A nanobody against a cupin domain

The surface covered by the starting nanobody comprised a proline-rich loop, the strand that followed it, and a neighbouring patch of arginines and histidines. It belonged to a cupin type-2 domain-containing protein from Bacillota. Every structure and effect we will discuss was computed, and none was confirmed by experiment.

The target: MEPTIYTCTERKPPGTPPVLKEELYRADAHDFNLVRADPGADRPPHPHDAGDSFMLVLEGELHLHVDGRVYPLMPGQLAVIPRGAVRGFTAGPQGATFFAAHLRG

The starting binder: EVKLVESGGGLVQPGGSLRLSCAASGSISSFFHIGWYRQTPGKQRDLVADIDNSGSKYYGDSVKGRFTISRDNTKNTVYLQMNSLKPEDTAVYYCYGEDYGEDSYWGQGTQVTVSS

Predicted starting complex, target first:
């Protein structure tokens, strides 16, 4: 059985939505995604009660919005966002690419 | 829990048309994005079309000019009008939605086959 290998630094294709999510893996209790956001693209803050979130920035800059505060993340930084938080983000001027995991257990 | 159910697939000759429907069990206005992906055996799912809550539409390069996505919020339904179909459009077509909480919802898929 062979692994599936992803290259997470490939460019976001032009003409795709400003925030593009690629689901890499999904199981009942967790999922892994690669998210690519255009410069300045945003996801408005919204509650997420189902599970904890883990966001690792790979490229660009991600401005996390969590419970009314803004947390800038640079490549190599990982944020752990507990369930129940009201969260969103804005991508920086170079956009952002990040790995996201949700653990629902 | 929102569920997505596709319909409208089938067999069609090259140059023909089909209209796919995706009925949601809840309000589609709760989705950040909703749209269509397709998959052939052994390949990853490819974006076909997407519509966001502001009404902006996005299309894969291979379908631009031939496919049109639309939504009817009062029926909680998203449509994909597929014109000028080609054999390479043969695939399983999945309705896909992502809500503002980053949860993903997939339909079970509907087969579209374009062949003479």
């Amino acid at each position: 059985m062979e692994p599936t290998i992803y290259t997470c630094t490939e460019r976001k294709p032009p003409g795709t939505p400003p925030v593009l999510k690629e689901e890499l893996y999904r199981a009942d209790a967790h999922d892994f995604n690669l998210v690519r956001a255009d410069p300045g693209a945003d996801r408005p803050p919204h509650p997420h009660d189902a599970g904890d979130s883990f966001m690792l920035v790979l490229e660009g800059e991600l401005h996390l919005h969590v419970d009314g505060r803004v947390y800038p993340l640079m490549p190599g930084q990982l944020a752990v966002i507990p369930r129940g938080a009201v969260r969103g983000f804005t991508a920086g001027p170079q956009g952002a690419t990040f790995f996201a995991a949700h653990l629902r257990g | 829990e929102v569920k997505l159910v596709e319909s409208g697939g089938g067999l069609v000759q090259p140059g023909g048309s089909l209209r796919l429907s995706c009925a949601a069990s809840g309000s589609i206005s709760s989705f950040f994005h909703i749209g269509w992906y397709r998959q052939t055996p052994g390949k990853q799912r490819d974006l076909v079309a997407d519509i966001d809550n502001s009404g902006s539409k996005y299309y894969g390069d291979s379908v631009k000019g031939r496919f049109t996505i639309s939504r009817d919020n009062t029926k909680n339904t998203v449509y994909l009008q597929m014109n000028s179909l080609k054999p390479e459009d043969t695939a399983v077509y999945y309705c896909y939605g992502e809500d503002y909480g980053e949860d993903s919802y997939w339909g079970q898929g509907t087969q579209v086959t374009v062949s003479s």

Numbering ran sequentially along each chain, without an antibody scheme. Each step was compared with the parent, meaning the best design up to then.

1. We began with p.Asp50Pro in CDR2, where the aspartate rested against target Pro17. The substitution appeared to improve predicted binding and was carried forward. Proline kept that contact, and binder Tyr58 gained one with target Gly15. A nonpolar ring probably suited this proline-rich loop better than a charge did.

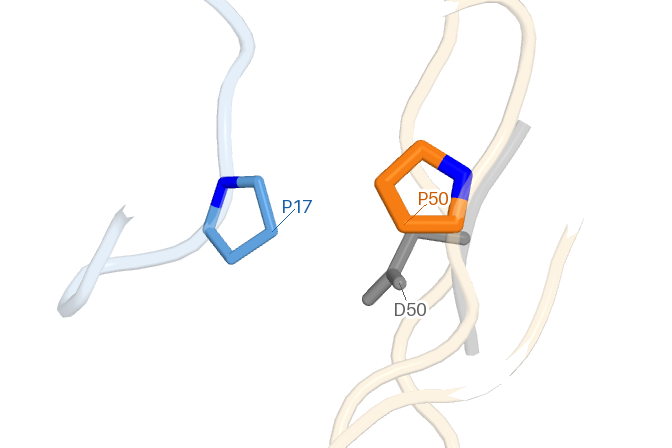
Here is p.Asp50Pro beside target Pro17, with the old side chain gray, the new one orange and target residues blue. Here and below, any dashes link polar atoms that lie close in one sampled model; the discussion ignores those that don't recur across predictions.

2. Next came p.Gly101Glu in CDR3, where glycine made a backbone hydrogen bond to target His48. Once it was introduced, the modelled interaction weakened. The bond survived, but the glutamate lay near target Asp49. Repulsion may have contributed, as may the loss of glycine's flexibility in this pose.

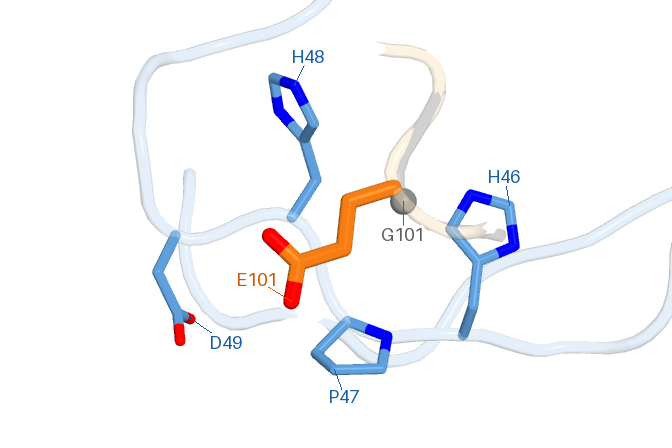
This shows p.Gly101Glu with target His46, Pro47, His48 and Asp49.

3. In p.His33Asp + p.Tyr96Leu + p.Asp103Thr, the histidine had leaned on target Pro17, while the tyrosine and aspartate only grazed target Lys21 and His48, respectively. Set against the parent, the prediction came out far worse. No reliable pose emerged, so we could neither read new contacts nor blame one substitution.

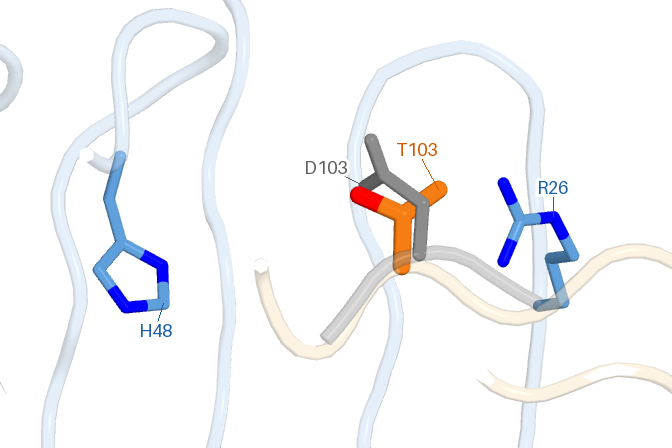
This shows p.Asp103Thr with target Arg26 and His48.

4. With p.Phe32Tyr, a hydroxyl was added to a CDR1 ring that lay against target Val19 and Arg43. In terms of predicted binding, this was a setback. Tyrosine kept Arg43 and hydrogen-bonded to the backbone of target Asp42, but left Val19, and binder Asp99 and Glu102 both lost contacts with Arg43. Accommodating the hydroxyl seemed to cost more than its bond returned.

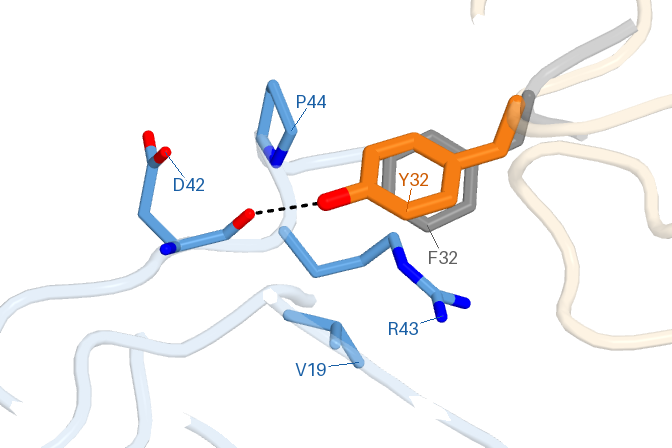
This shows p.Phe32Tyr with target Val19, Asp42, Arg43 and Pro44.

5. The binder was then altered by p.Gly101Asn, at the glycine bonded to target His48. Its modelled grip was thereby loosened. The backbone bond disappeared, and asparagine merely brushed target His46, Pro47 and His48. Since this side chain was neutral, charge was probably not the whole difficulty here.

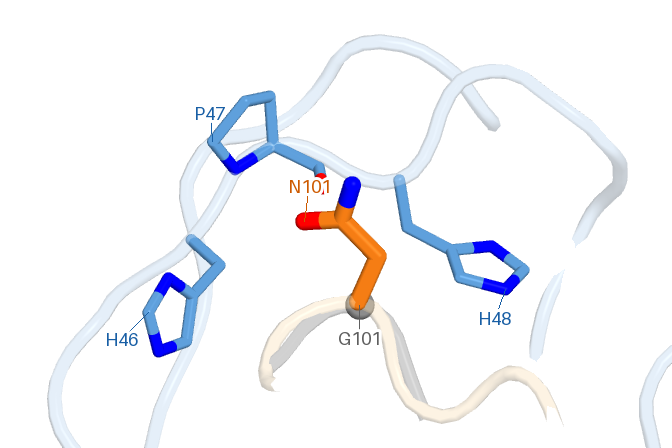
This shows p.Gly101Asn with target His46, Pro47 and His48.

6. The substitution p.Glu98Leu replaced a CDR3 glutamate that lay along target Lys21 and formed a salt bridge with target Arg43. It left the predicted hold far looser than the parent's, with no dependable pose. Leucine could not pair with either positive charge, which suggested that the acid was an anchor.

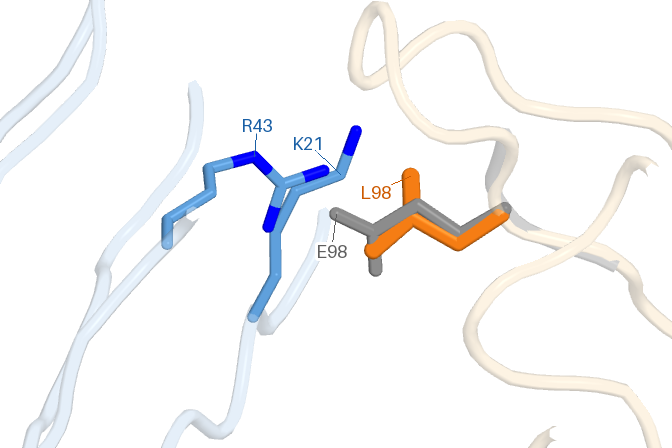
Here p.Glu98Leu is laid onto the parent's pose, with target Lys21 and Arg43.

7. With p.Gly101Lys, a positive charge replaced the glycine whose backbone met target His48. This appeared to impair predicted binding. Lysine lost the bond and made only glancing contact, while binder Glu102 gained a hydrogen bond to target His46 but stopped packing against target His102. Acidic, neutral and basic replacements had all fallen short, so this pose seemed to prefer glycine.

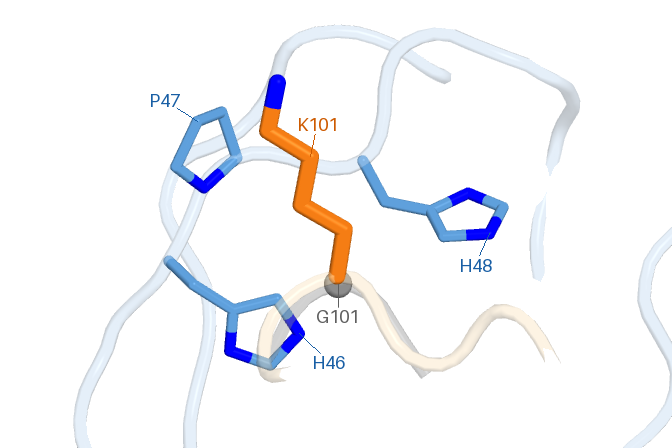
This shows p.Gly101Lys with target His46, Pro47 and His48.

8. Then came p.Asp52Asn + p.Asp99Ala + p.Ser104Gly. Binder Asp52 had skimmed target Pro17 and Pro18, Asp99 had a backbone hydrogen bond to target Arg43, and Ser104 hydrogen-bonded to target Lys21. Once these were introduced, the computed interaction weakened sharply, leaving no trustworthy pose. Removing two acids and a hydroxyl from a binder facing basic residues was a plausible cause, though their shares were unknown.

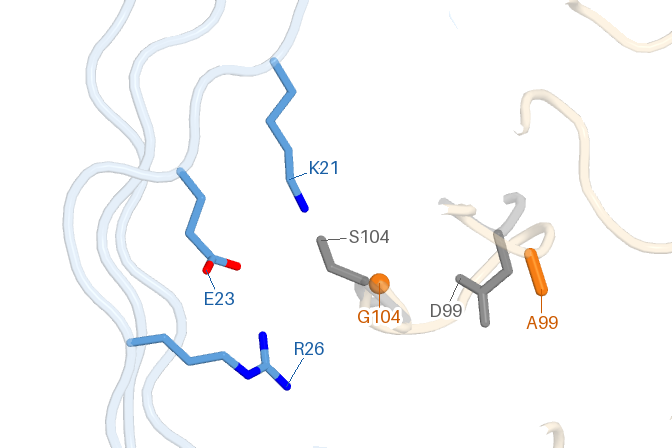
Here p.Ser104Gly + p.Asp99Ala is laid onto the parent's pose, with target Lys21, Glu23 and Arg26.

9. The substitution p.His33Gln changed the CDR1 histidine resting on target Pro17. Against the parent, the prediction came out better, and this became the new parent. Glutamine kept Pro17 and hydrogen-bonded to the backbone of target Val19, while binder Glu98 gained a salt bridge with target Lys21. The flexible amide was probably better able to reach the strand's backbone.

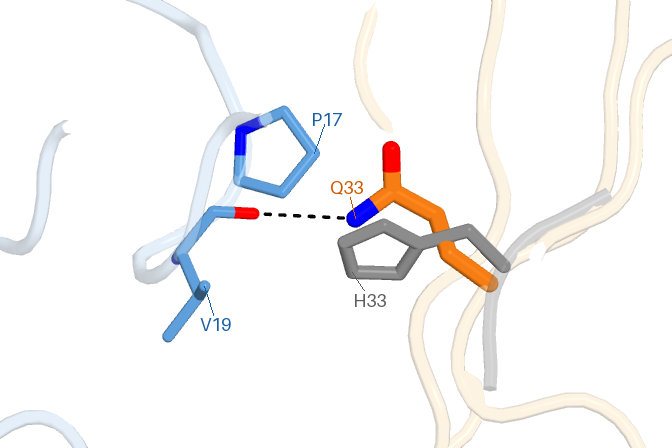
This shows p.His33Gln with target Pro17 and Val19.

10. Consider p.Phe32Leu + p.Glu98Ser + p.Glu102Phe. Binder Phe32 had touched target Val19, Arg43 and Pro44, and Glu98 had bridged to target Lys21 and Arg43. Binder Glu102 had contacted those two as well, paired with target Arg87 and hydrogen-bonded to target His102. For predicted binding, this was a large move backward. The pose shifted: leucine kept only Arg43, serine hydrogen-bonded to Lys21, and the new phenylalanine lay against Arg43 and target Phe89. Losing both glutamates' salt bridges was the likeliest reason, although no substitution was isolated.

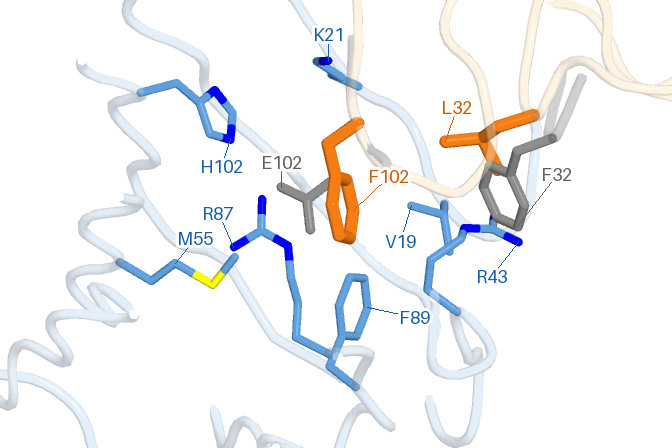
This shows p.Glu102Phe + p.Phe32Leu with target Val19, Lys21, Arg43, Arg87 and Phe89.

11. The binder was altered by p.Ser104Gln, at the CDR3 serine hydrogen-bonded to target Lys21. Its expected grip slackened. Glutamine lay against the lysine without bonding, and binder Gly101 lost its bond to target His48. The longer side chain may have nudged the loop out of place.

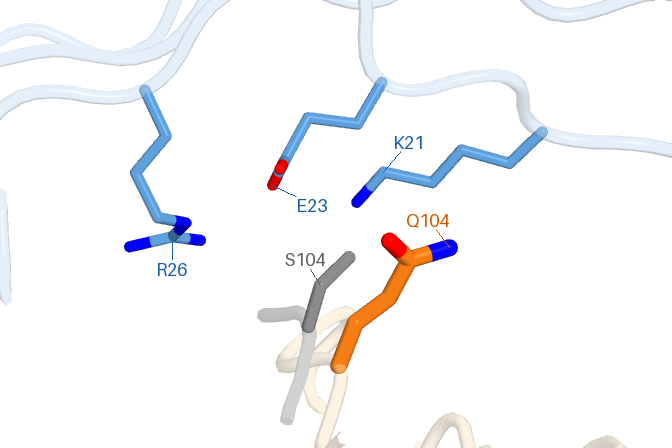
This shows p.Ser104Gln with target Lys21, Glu23 and Arg26.

12. In p.Gln33Pro + p.Asp99Glu + p.Asp103Glu, the glutamine had engaged target Pro17 and Val19, Asp99 had bonded to target Arg43, and Asp103 had grazed target His48. Together they left the modelled hold much looser. Binder positions 33 and 99 lost steady contact, and Glu103 hydrogen-bonded to His48 but sat near target Asp31. Lost bonds and repulsion could each have contributed.

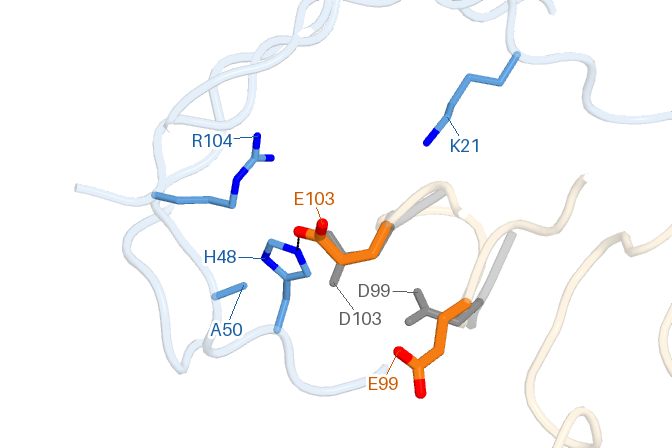
This shows p.Asp103Glu + p.Asp99Glu with target Lys21, His48, Ala50 and Arg104.

13. With p.Tyr100Ser, CDR3 gave up a ring that lay on target Pro44 and His46. This appeared to impair computed binding. Serine scarcely reached the target, and although binder Phe32 and Glu102 picked up His46, Asp99 and Glu102 lost contacts with target Arg43. The ring had probably helped to seat the loop in this pose.

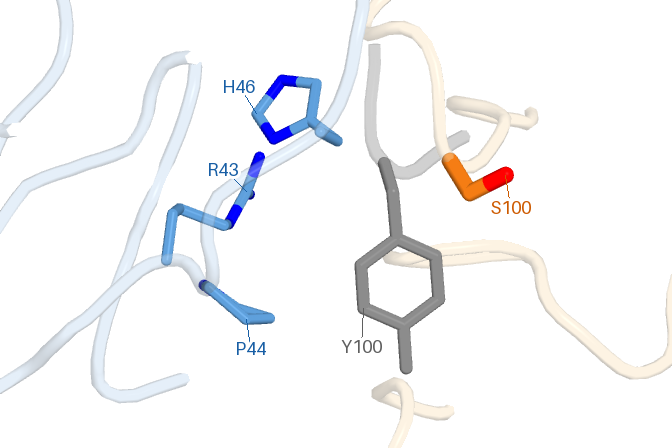
This shows p.Tyr100Ser with target Arg43, Pro44 and His46.

14. Next was p.Lys57Ile + p.Gly101Glu + p.Asp103Lys. The CDR2 lysine had no steady contact, the glycine bonded to target His48, and the aspartate grazed it. Once these were introduced, the predicted interaction strengthened, and all three were carried forward. Glu101 now rested on target Pro47, Ile57 brushed the proline-rich loop, and Lys103 had no steady partner. The pose shifted, taking binder Gln33 and Pro50 off target Pro17. Gln33 bonded instead to the backbone of target Lys21, while framework Tyr37 and Leu47 met target Glu23 and Glu22, respectively. Glu101 had been unfavorable alone, so its context probably mattered, but no single substitution could take the credit.

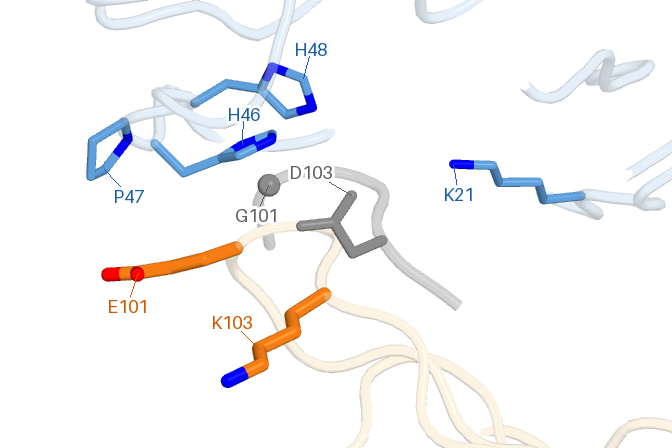
This shows p.Gly101Glu + p.Asp103Lys with target Lys21, His46, Pro47 and His48.

15. The binder was altered by p.Ser56Pro + p.Tyr58Ile + p.Glu101Thr. The serine had touched target Pro17, the tyrosine target Pro13, Thr16 and Leu20, and the glutamate target Pro47. The predicted grip was greatly loosened. Neither new CDR2 residue made steady contact, threonine barely reached the target, and binder Glu102 lost a salt bridge with target Arg43. Losing the broad tyrosine ring may have mattered, but it was not tested alone.

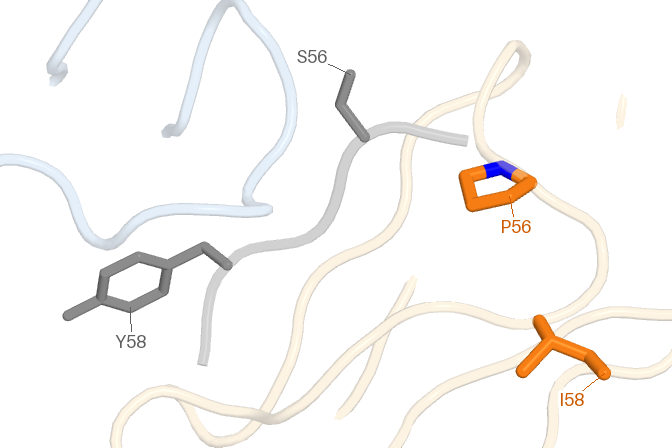
For p.Tyr58Ile + p.Ser56Pro, the old binder is laid onto the new pose, with no target residue near enough to draw.

16. In p.Ile57Asn, a polar residue replaced the isoleucine that skimmed target Gly15, Thr16 and Pro17. For predicted binding, this was neither a clear gain nor a loss, and the parent stayed. Asparagine skimmed the same residues, suggesting that this position needed no particular hydrophobic contact.

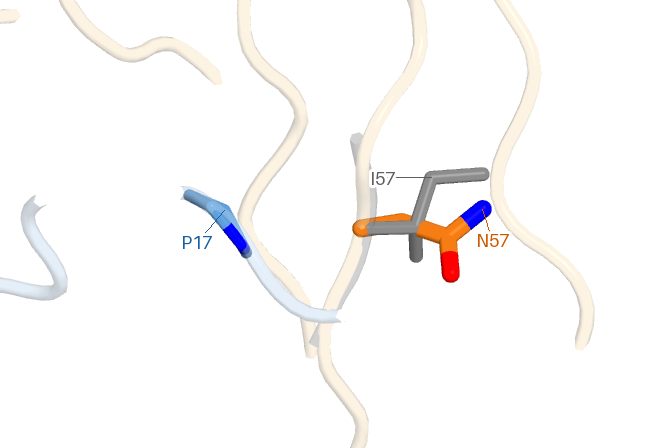
This shows p.Ile57Asn with target Pro17.

The best design overall came from step 14 and carried p.His33Gln + p.Asp50Pro + p.Lys57Ile + p.Gly101Glu + p.Asp103Lys. It was predicted to bind far better than the starting nanobody, with a confidently modelled interface.

Its sequence: EVKLVESGGGLVQPGGSLRLSCAASGSISSFFQIGWYRQTPGKQRDLVAPIDNSGSIYYGDSVKGRFTISRDNTKNTVYLQMNSLKPEDTAVYYCYGEDYEEKSYWGQGTQVTVSS

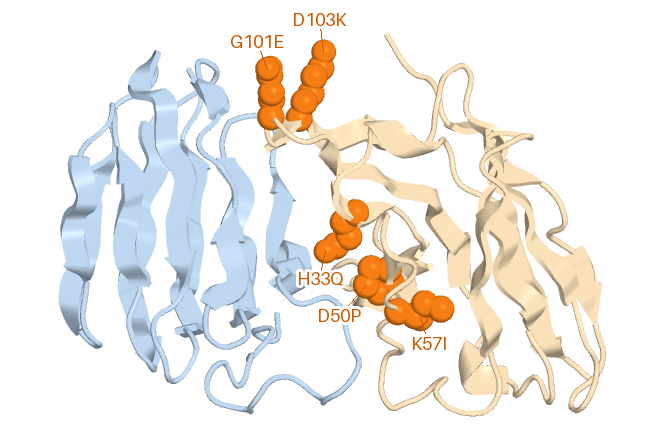
The whole final complex shows the target in pale blue, the binder in pale orange and the side chains that differ from the start as orange spheres.

So what did this target want? The predictions favored acidic side chains facing its basic patch. Binder Glu98 ended up paired with target Lys21 and Arg43, and binder Glu102 with both of those and target Arg87. They also favored phenylalanine at binder position 32, against target Val19 and Arg43, and glutamine at 33, whose amide could reach the strand's backbone. Along the target's proline-rich loop, the favored design had tyrosine at binder position 58, while 57 accepted either isoleucine or asparagine.

Other preferences were established only in the earlier pose: proline at binder position 50, a ring at 100, a small hydroxyl at 104, and glycine at 101, which gave way to glutamate only alongside other substitutions. In the final pose, framework Tyr37, Gln44, Leu47 and Trp106 extended the interface over target Glu22, Glu23 and Tyr25.

The predictions argued against removing the acid at binder position 98, adding a hydroxyl at 32, shrinking 100 or lengthening 104. Combinations that disturbed several established contacts at once fared especially poorly in the models.